Scientist: The target is a RapZ C-terminal domain-containing protein from Acidobacteriota, possibly just one domain of it: MDTSDHSVHSLRKVLLERHSPRGEAAPLRIQVLSFGHKFGTPRDMELLFDVRHLPNPFFVNGLRELPGSDRRVVRYLKDQPEVEETLKRFDDLLQYLLPQYQREGKSYLTVGIGCTGGRHRSVMIASELAARLRRAGFDAHAVHRDLRKSTTARK

The starting binder is a nanobody: QVQLVESGGGPVEAGGSLRLSCAASGRISSAYVLAWFRQAPGKEREFLSVLMLDGTPFSIADSVKGRFTMSRDPAKITVYLQMNGLKPEDTAVYYCAAFDSRISDDYDSSDGYDDWGQGTQVTVSS

Numbering runs sequentially along each chain, without an antibody scheme. Where does the nanobody sit?

Colleague: Mostly on target loops, around K38, the stretch from R52 to R64, and T116, with R121 contributed by a helix. Side chains from all three CDRs gather around the target's F59. The structures and binding effects here are all computed, so however believable, they remain unmeasured. Each mutant is compared with the reference, the best design up to that point.

Scientist: What does S104I+D106G do in CDR3? S104 only grazes the target's N56, F59 and T116, and D106 has no steady partner.

Colleague: It gives a large predicted loss, with no reliable placement of the binder. A branched side chain beside a flexible glycine may upset the loop's shape, but their effects can't be separated.

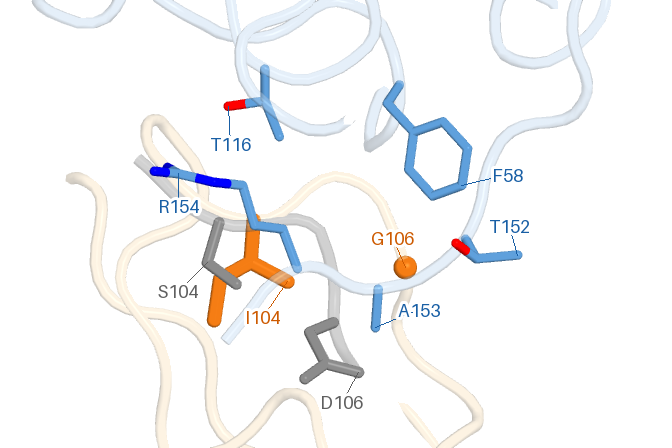
S104I+D106G near the target's F58, T116 and R154, with old side chains gray, new ones orange and target residues blue. The close-ups each come from a single predicted structure, whose polar contacts are dashed; the discussion ignores those that don't recur across predictions.

Scientist: And D106L alone, replacing that unpartnered aspartate?

Colleague: Predicted binding is essentially unchanged. The leucine just brushes the target's A153 and K155, probably burying too little surface to matter.

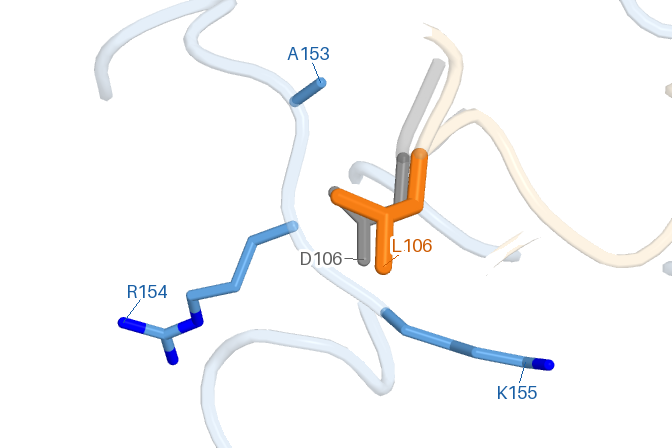
D106L beside the target's A153, R154 and K155.

Scientist: What about S104W, a big ring in place of the lightly touching serine?

Colleague: That is predicted to diminish binding. The tryptophan rests against the target's K38, A153 and R154, but the binder shifts. Its M52 loses the target's N61, and its L53 loses the target's F59. New backbone hydrogen bonds form, but binder R102 ends up near the like-charged target R52. The new contacts apparently don't repay the displacement.

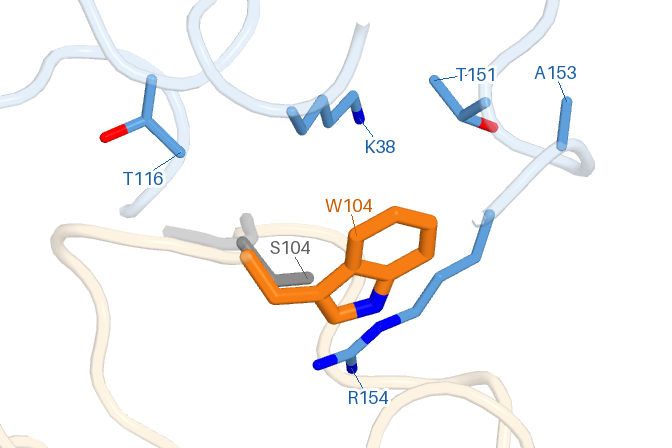
S104W with the target's K38, A153 and R154, the old binder overlaid on the new pose.

Scientist: In CDR1, V33 lies against the target's F59. How does V33M fare?

Colleague: It brings a predicted gain and becomes the reference. Methionine meets the same residue, so the advantage probably lies in fit: a longer, flexible, nonpolar chain can mould itself to an aromatic ring.

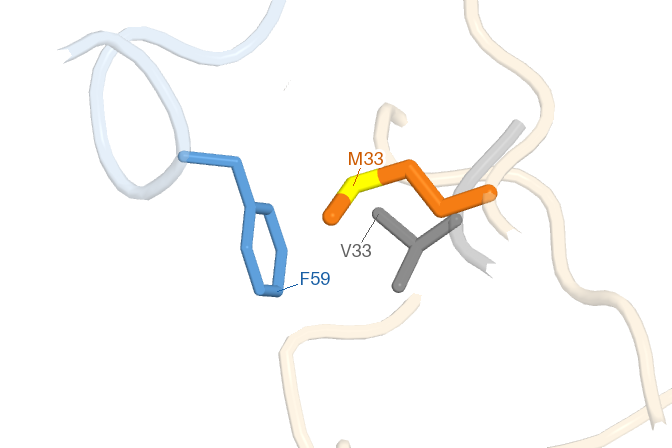
V33M next to the target's F59.

Scientist: Binder D105 forms a salt bridge with the target's K38 and leans on its F58 and F59. What happens with D105Y?

Colleague: Predicted binding falls sharply, and no dependable complex emerges. Tyrosine removes the negative charge and adds a ring that may be too large for this spot.

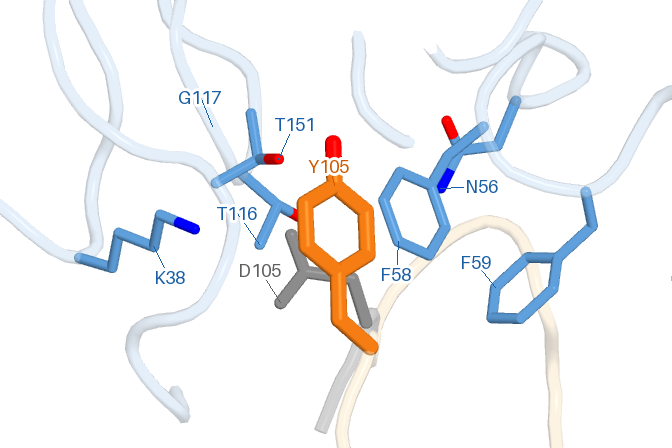
D105Y among the target's K38, N56, F58 and F59.

Scientist: F99 in CDR3 also touches the target's F59. And F99Y?

Colleague: A large predicted loss. Tyrosine still meets that ring, while binder D105 loses contact with it and gains a hydrogen bond to the target's N56. Those changes hardly explain so big a drop. Perhaps the hydroxyl is poorly accommodated in nonpolar surroundings.

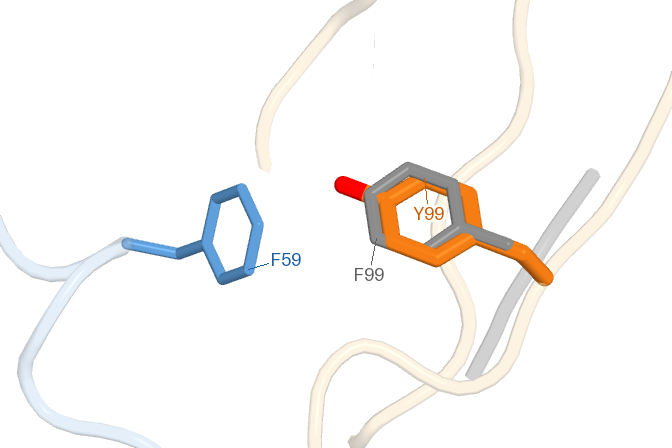
F99Y beside the target's F59.

Scientist: In CDR2, binder T56 has no consistent contact, while binder F58 sits against the target's F58, F59 and R64. How about T56L+F58L?

Colleague: The pair is predicted to diminish binding greatly, leaving the binder's position uncertain. Leucine may be a poor stand-in for the ring at 58, though the substitution at 56 could also contribute.

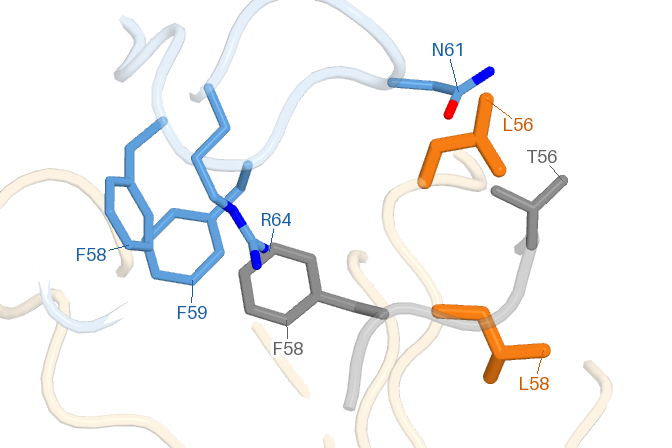
T56L+F58L facing the target's F58, F59, N61 and R64.

Scientist: What of M52K+D105K? In the reference, binder M52 only skims the target's F59, and D105 has its bridge to the target's K38.

Colleague: The predicted loss is large, and the binder finds no convincing placement. Lysine at 105 would face another positive charge, and lysine at 52 would bring charge near a hydrophobic ring. Either could be responsible.

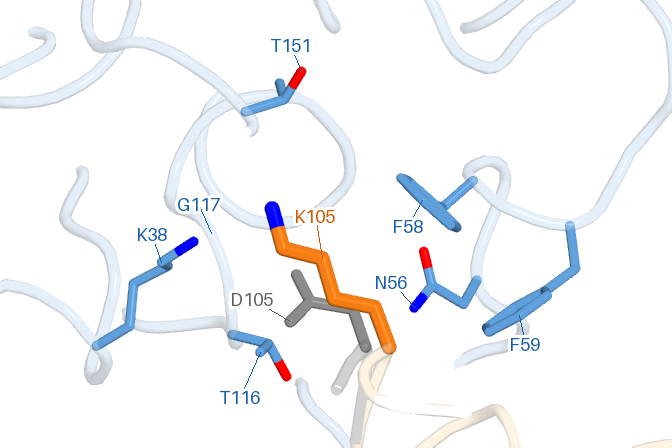
D105K with the target's K38, N56, F58 and F59.

Scientist: Binder R102 lies along the target's L54 and makes a backbone hydrogen bond with its R121. What does R102Y do?

Colleague: It is predicted to diminish binding severely, with no trustworthy pose. A backbone bond needn't depend on the side chain, so I suspect arginine's long, flexible shape lets the loop settle where a stiff ring doesn't.

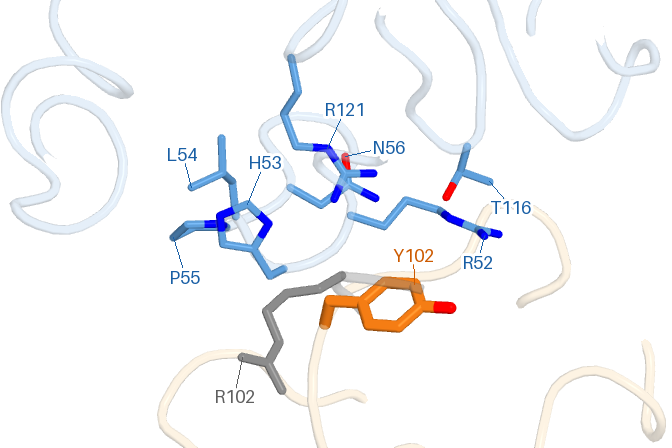
R102Y overlaid on the earlier pose, near the target's R52, L54 and R121.

Scientist: And D105S, a small neutral residue replacing the partner of the target's K38?

Colleague: That comes out as a predicted loss. Serine keeps contact with the target's F58 and F59 and hydrogen-bonds to its N56, but the salt bridge is gone. The site seems to accommodate serine while preferring a negative charge.

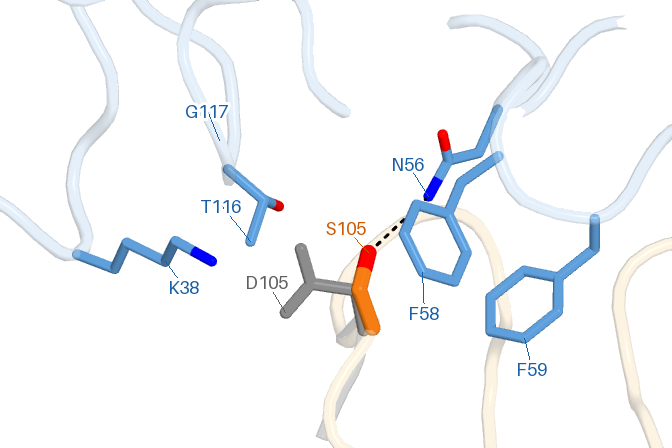
D105S near the target's K38, N56, F58 and F59.

Scientist: How does R102D compare, reversing the charge beside the target's L54 and R121?

Colleague: A large predicted loss, without a credible complex. An acid might look attractive near the target's arginines, but aspartate lacks the long carbon chain that lay along its L54. Together with the tyrosine result, this suggests shape matters here beyond simple charge matching.

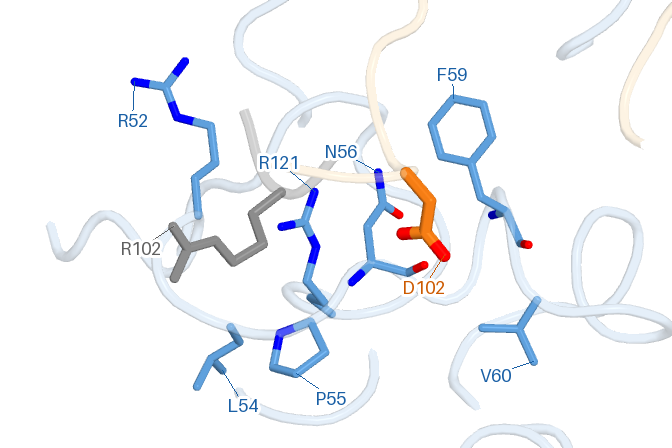
R102D overlaid on the earlier pose, with the target's R52, L54 and R121.

Scientist: What about T56N, at the binder threonine with no steady contact?

Colleague: Predicted binding stays about level. The asparagine finds no lasting partner either, as one might expect from a polar swap at the edge of the interface.

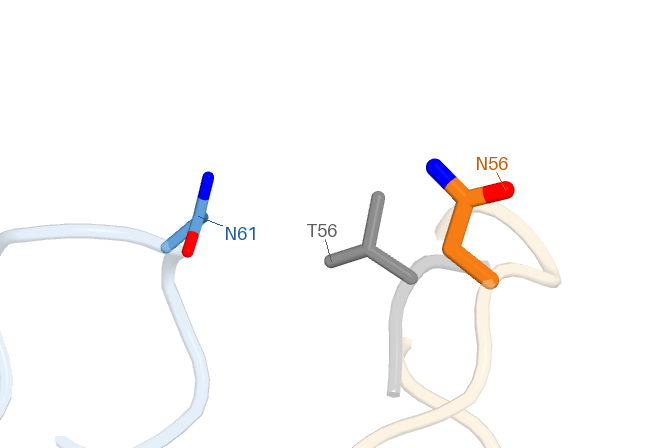
Binder T56N near the target's N61.

Scientist: Binder L53 touches the target's F59 in the starting design, but has no steady contact in the present reference. And L53W?

Colleague: There is no appreciable predicted change. Tryptophan doesn't engage the target either, so its extra surface seems to go unused.

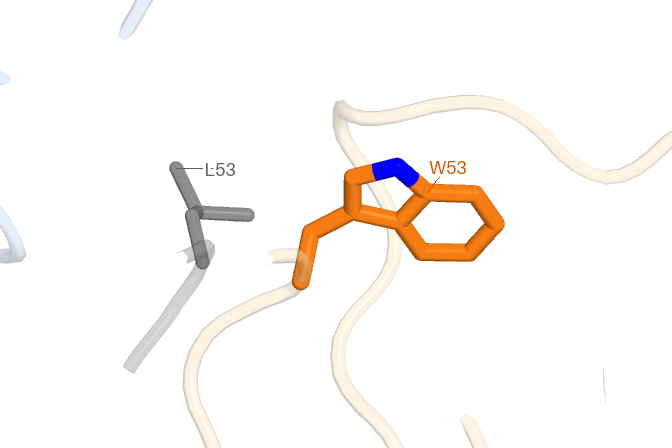
L53W, with the old binder overlaid on the new pose and no target residue close enough to draw.

Scientist: Binder I103 rests against the target's R52 and has a backbone hydrogen bond with its T116, while binder D108 has no regular partner. What does I103N+D108E do?

Colleague: It is predicted to diminish binding. Asparagine keeps only a faint touch on those residues, and E108 remains unengaged. Losing isoleucine's nonpolar bulk and the hydrogen bond is the likelier cause, though the pair doesn't prove it.

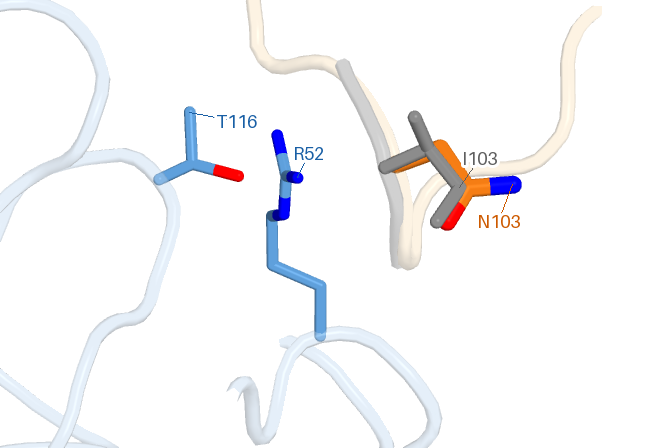
I103N beside the target's R52 and T116.

Scientist: What about D105E, lengthening the acid that meets the target's K38, F58 and F59?

Colleague: It is predicted to boost binding, and joins V33M in the reference. Glutamate gives up the salt bridge, yet hydrogen-bonds to the target's N56 and fits against its F58, F59 and T116. So that bridge is dispensable. Serine also bonds to N56, which suggests glutamate's advantage comes from added reach and a retained negative charge in a basic neighbourhood.

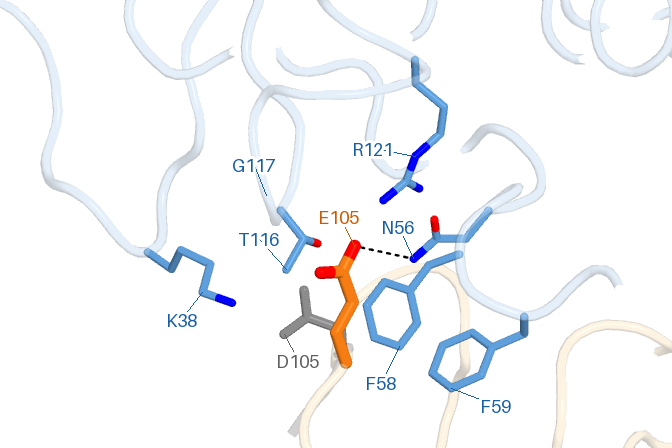
D105E among the target's K38, N56, F58, F59 and T116.

Scientist: P57 in CDR2 makes no consistent contact. How does P57L fare?

Colleague: The prediction hardly moves. Leucine also stays clear of the target, and the loop apparently manages without proline's rigidity.

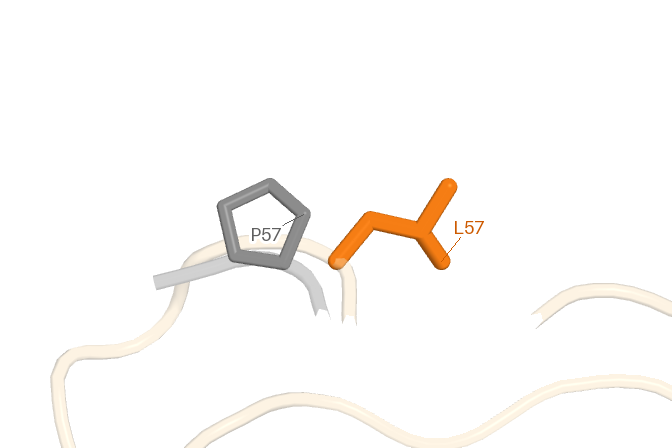
P57L, with no target residue near enough to draw.

Scientist: And M52Y+F58D? Binder M52 just grazes the target's F59 and N61, while binder F58 lies against the target's F58, F59 and R64.

Colleague: Together they give a predicted gain, and both enter the reference. Y52 lies across the target's F59, V60 and N61, and D58 forms a salt bridge with its R64. Binder L53 regains its contact and backbone hydrogen bond with the target's F59, and binder T56 hydrogen-bonds to the target's N61. A ring at 58 is evidently not required. CDR2 seems to seat more closely, but neither substitution can be credited alone.

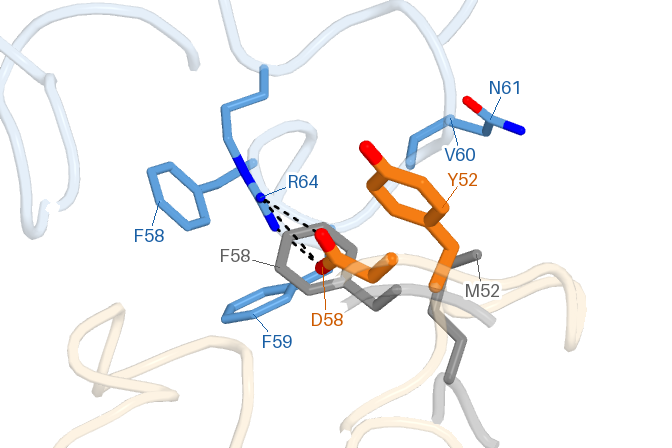
M52Y+F58D against the target's F59, V60, N61 and R64.

Scientist: What about L53W+S101R? Both old residues now touch the target's F59. L53 also bonds to its backbone, and S101 has a backbone hydrogen bond with the target's N56.

Colleague: The result is a predicted loss. Both hydrogen bonds survive and R101 still meets the target's F59, but W53 lacks leucine's side-chain contact with it. That could matter, as could arginine's bulk and charge. L53W was neutral when that position was unengaged, so we can't simply blame S101R.

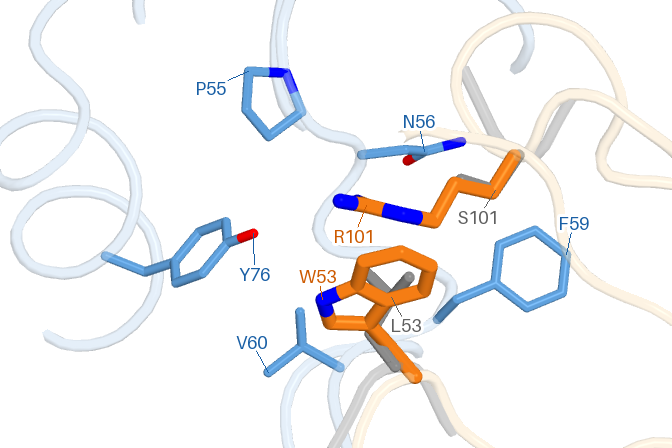
L53W+S101R near the target's N56, F59, V60 and Y76.

Scientist: Which design comes out best overall?

Colleague: The one carrying V33M+M52Y+F58D+D105E, with a confidently modelled interface and a large predicted gain over the start: QVQLVESGGGPVEAGGSLRLSCAASGRISSAYMLAWFRQAPGKEREFLSVLYLDGTPDSIADSVKGRFTMSRDPAKITVYLQMNGLKPEDTAVYYCAAFDSRISEDYDSSDGYDDWGQGTQVTVSS

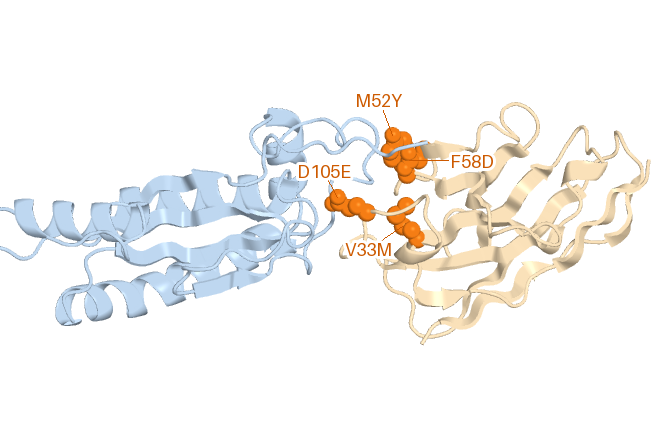
The final complex, with the target pale blue, the binder pale orange and side chains differing from the start as orange spheres.

Scientist: So what does this target want from a binder?

Colleague: The predictions favor a close, largely nonpolar cradle for the target's F59, built from binder M33, Y52, L53, F99, S101 and Y107. Methionine beats valine at 33, and 99 prefers phenylalanine to tyrosine. In CDR2, they favor tyrosine at 52 together with aspartate at 58, which pairs with the target's R64.

In CDR3, they favor keeping the long R102 along the target's H53 and L54, and probably the nonpolar I103 against its R52, with backbone hydrogen bonds to its T116 and R121. Position 105 does best with glutamate, reaching the target's N56, F58 and T116.

They argue against a ring or a short acid at binder position 102, tryptophan at 104, and tyrosine, serine or probably lysine at 105. Single substitutions at binder positions 56, 57 and 106, made where there is no steady contact, change little. The predicted gains come from refining residues that already face the target's F59 and its neighbours.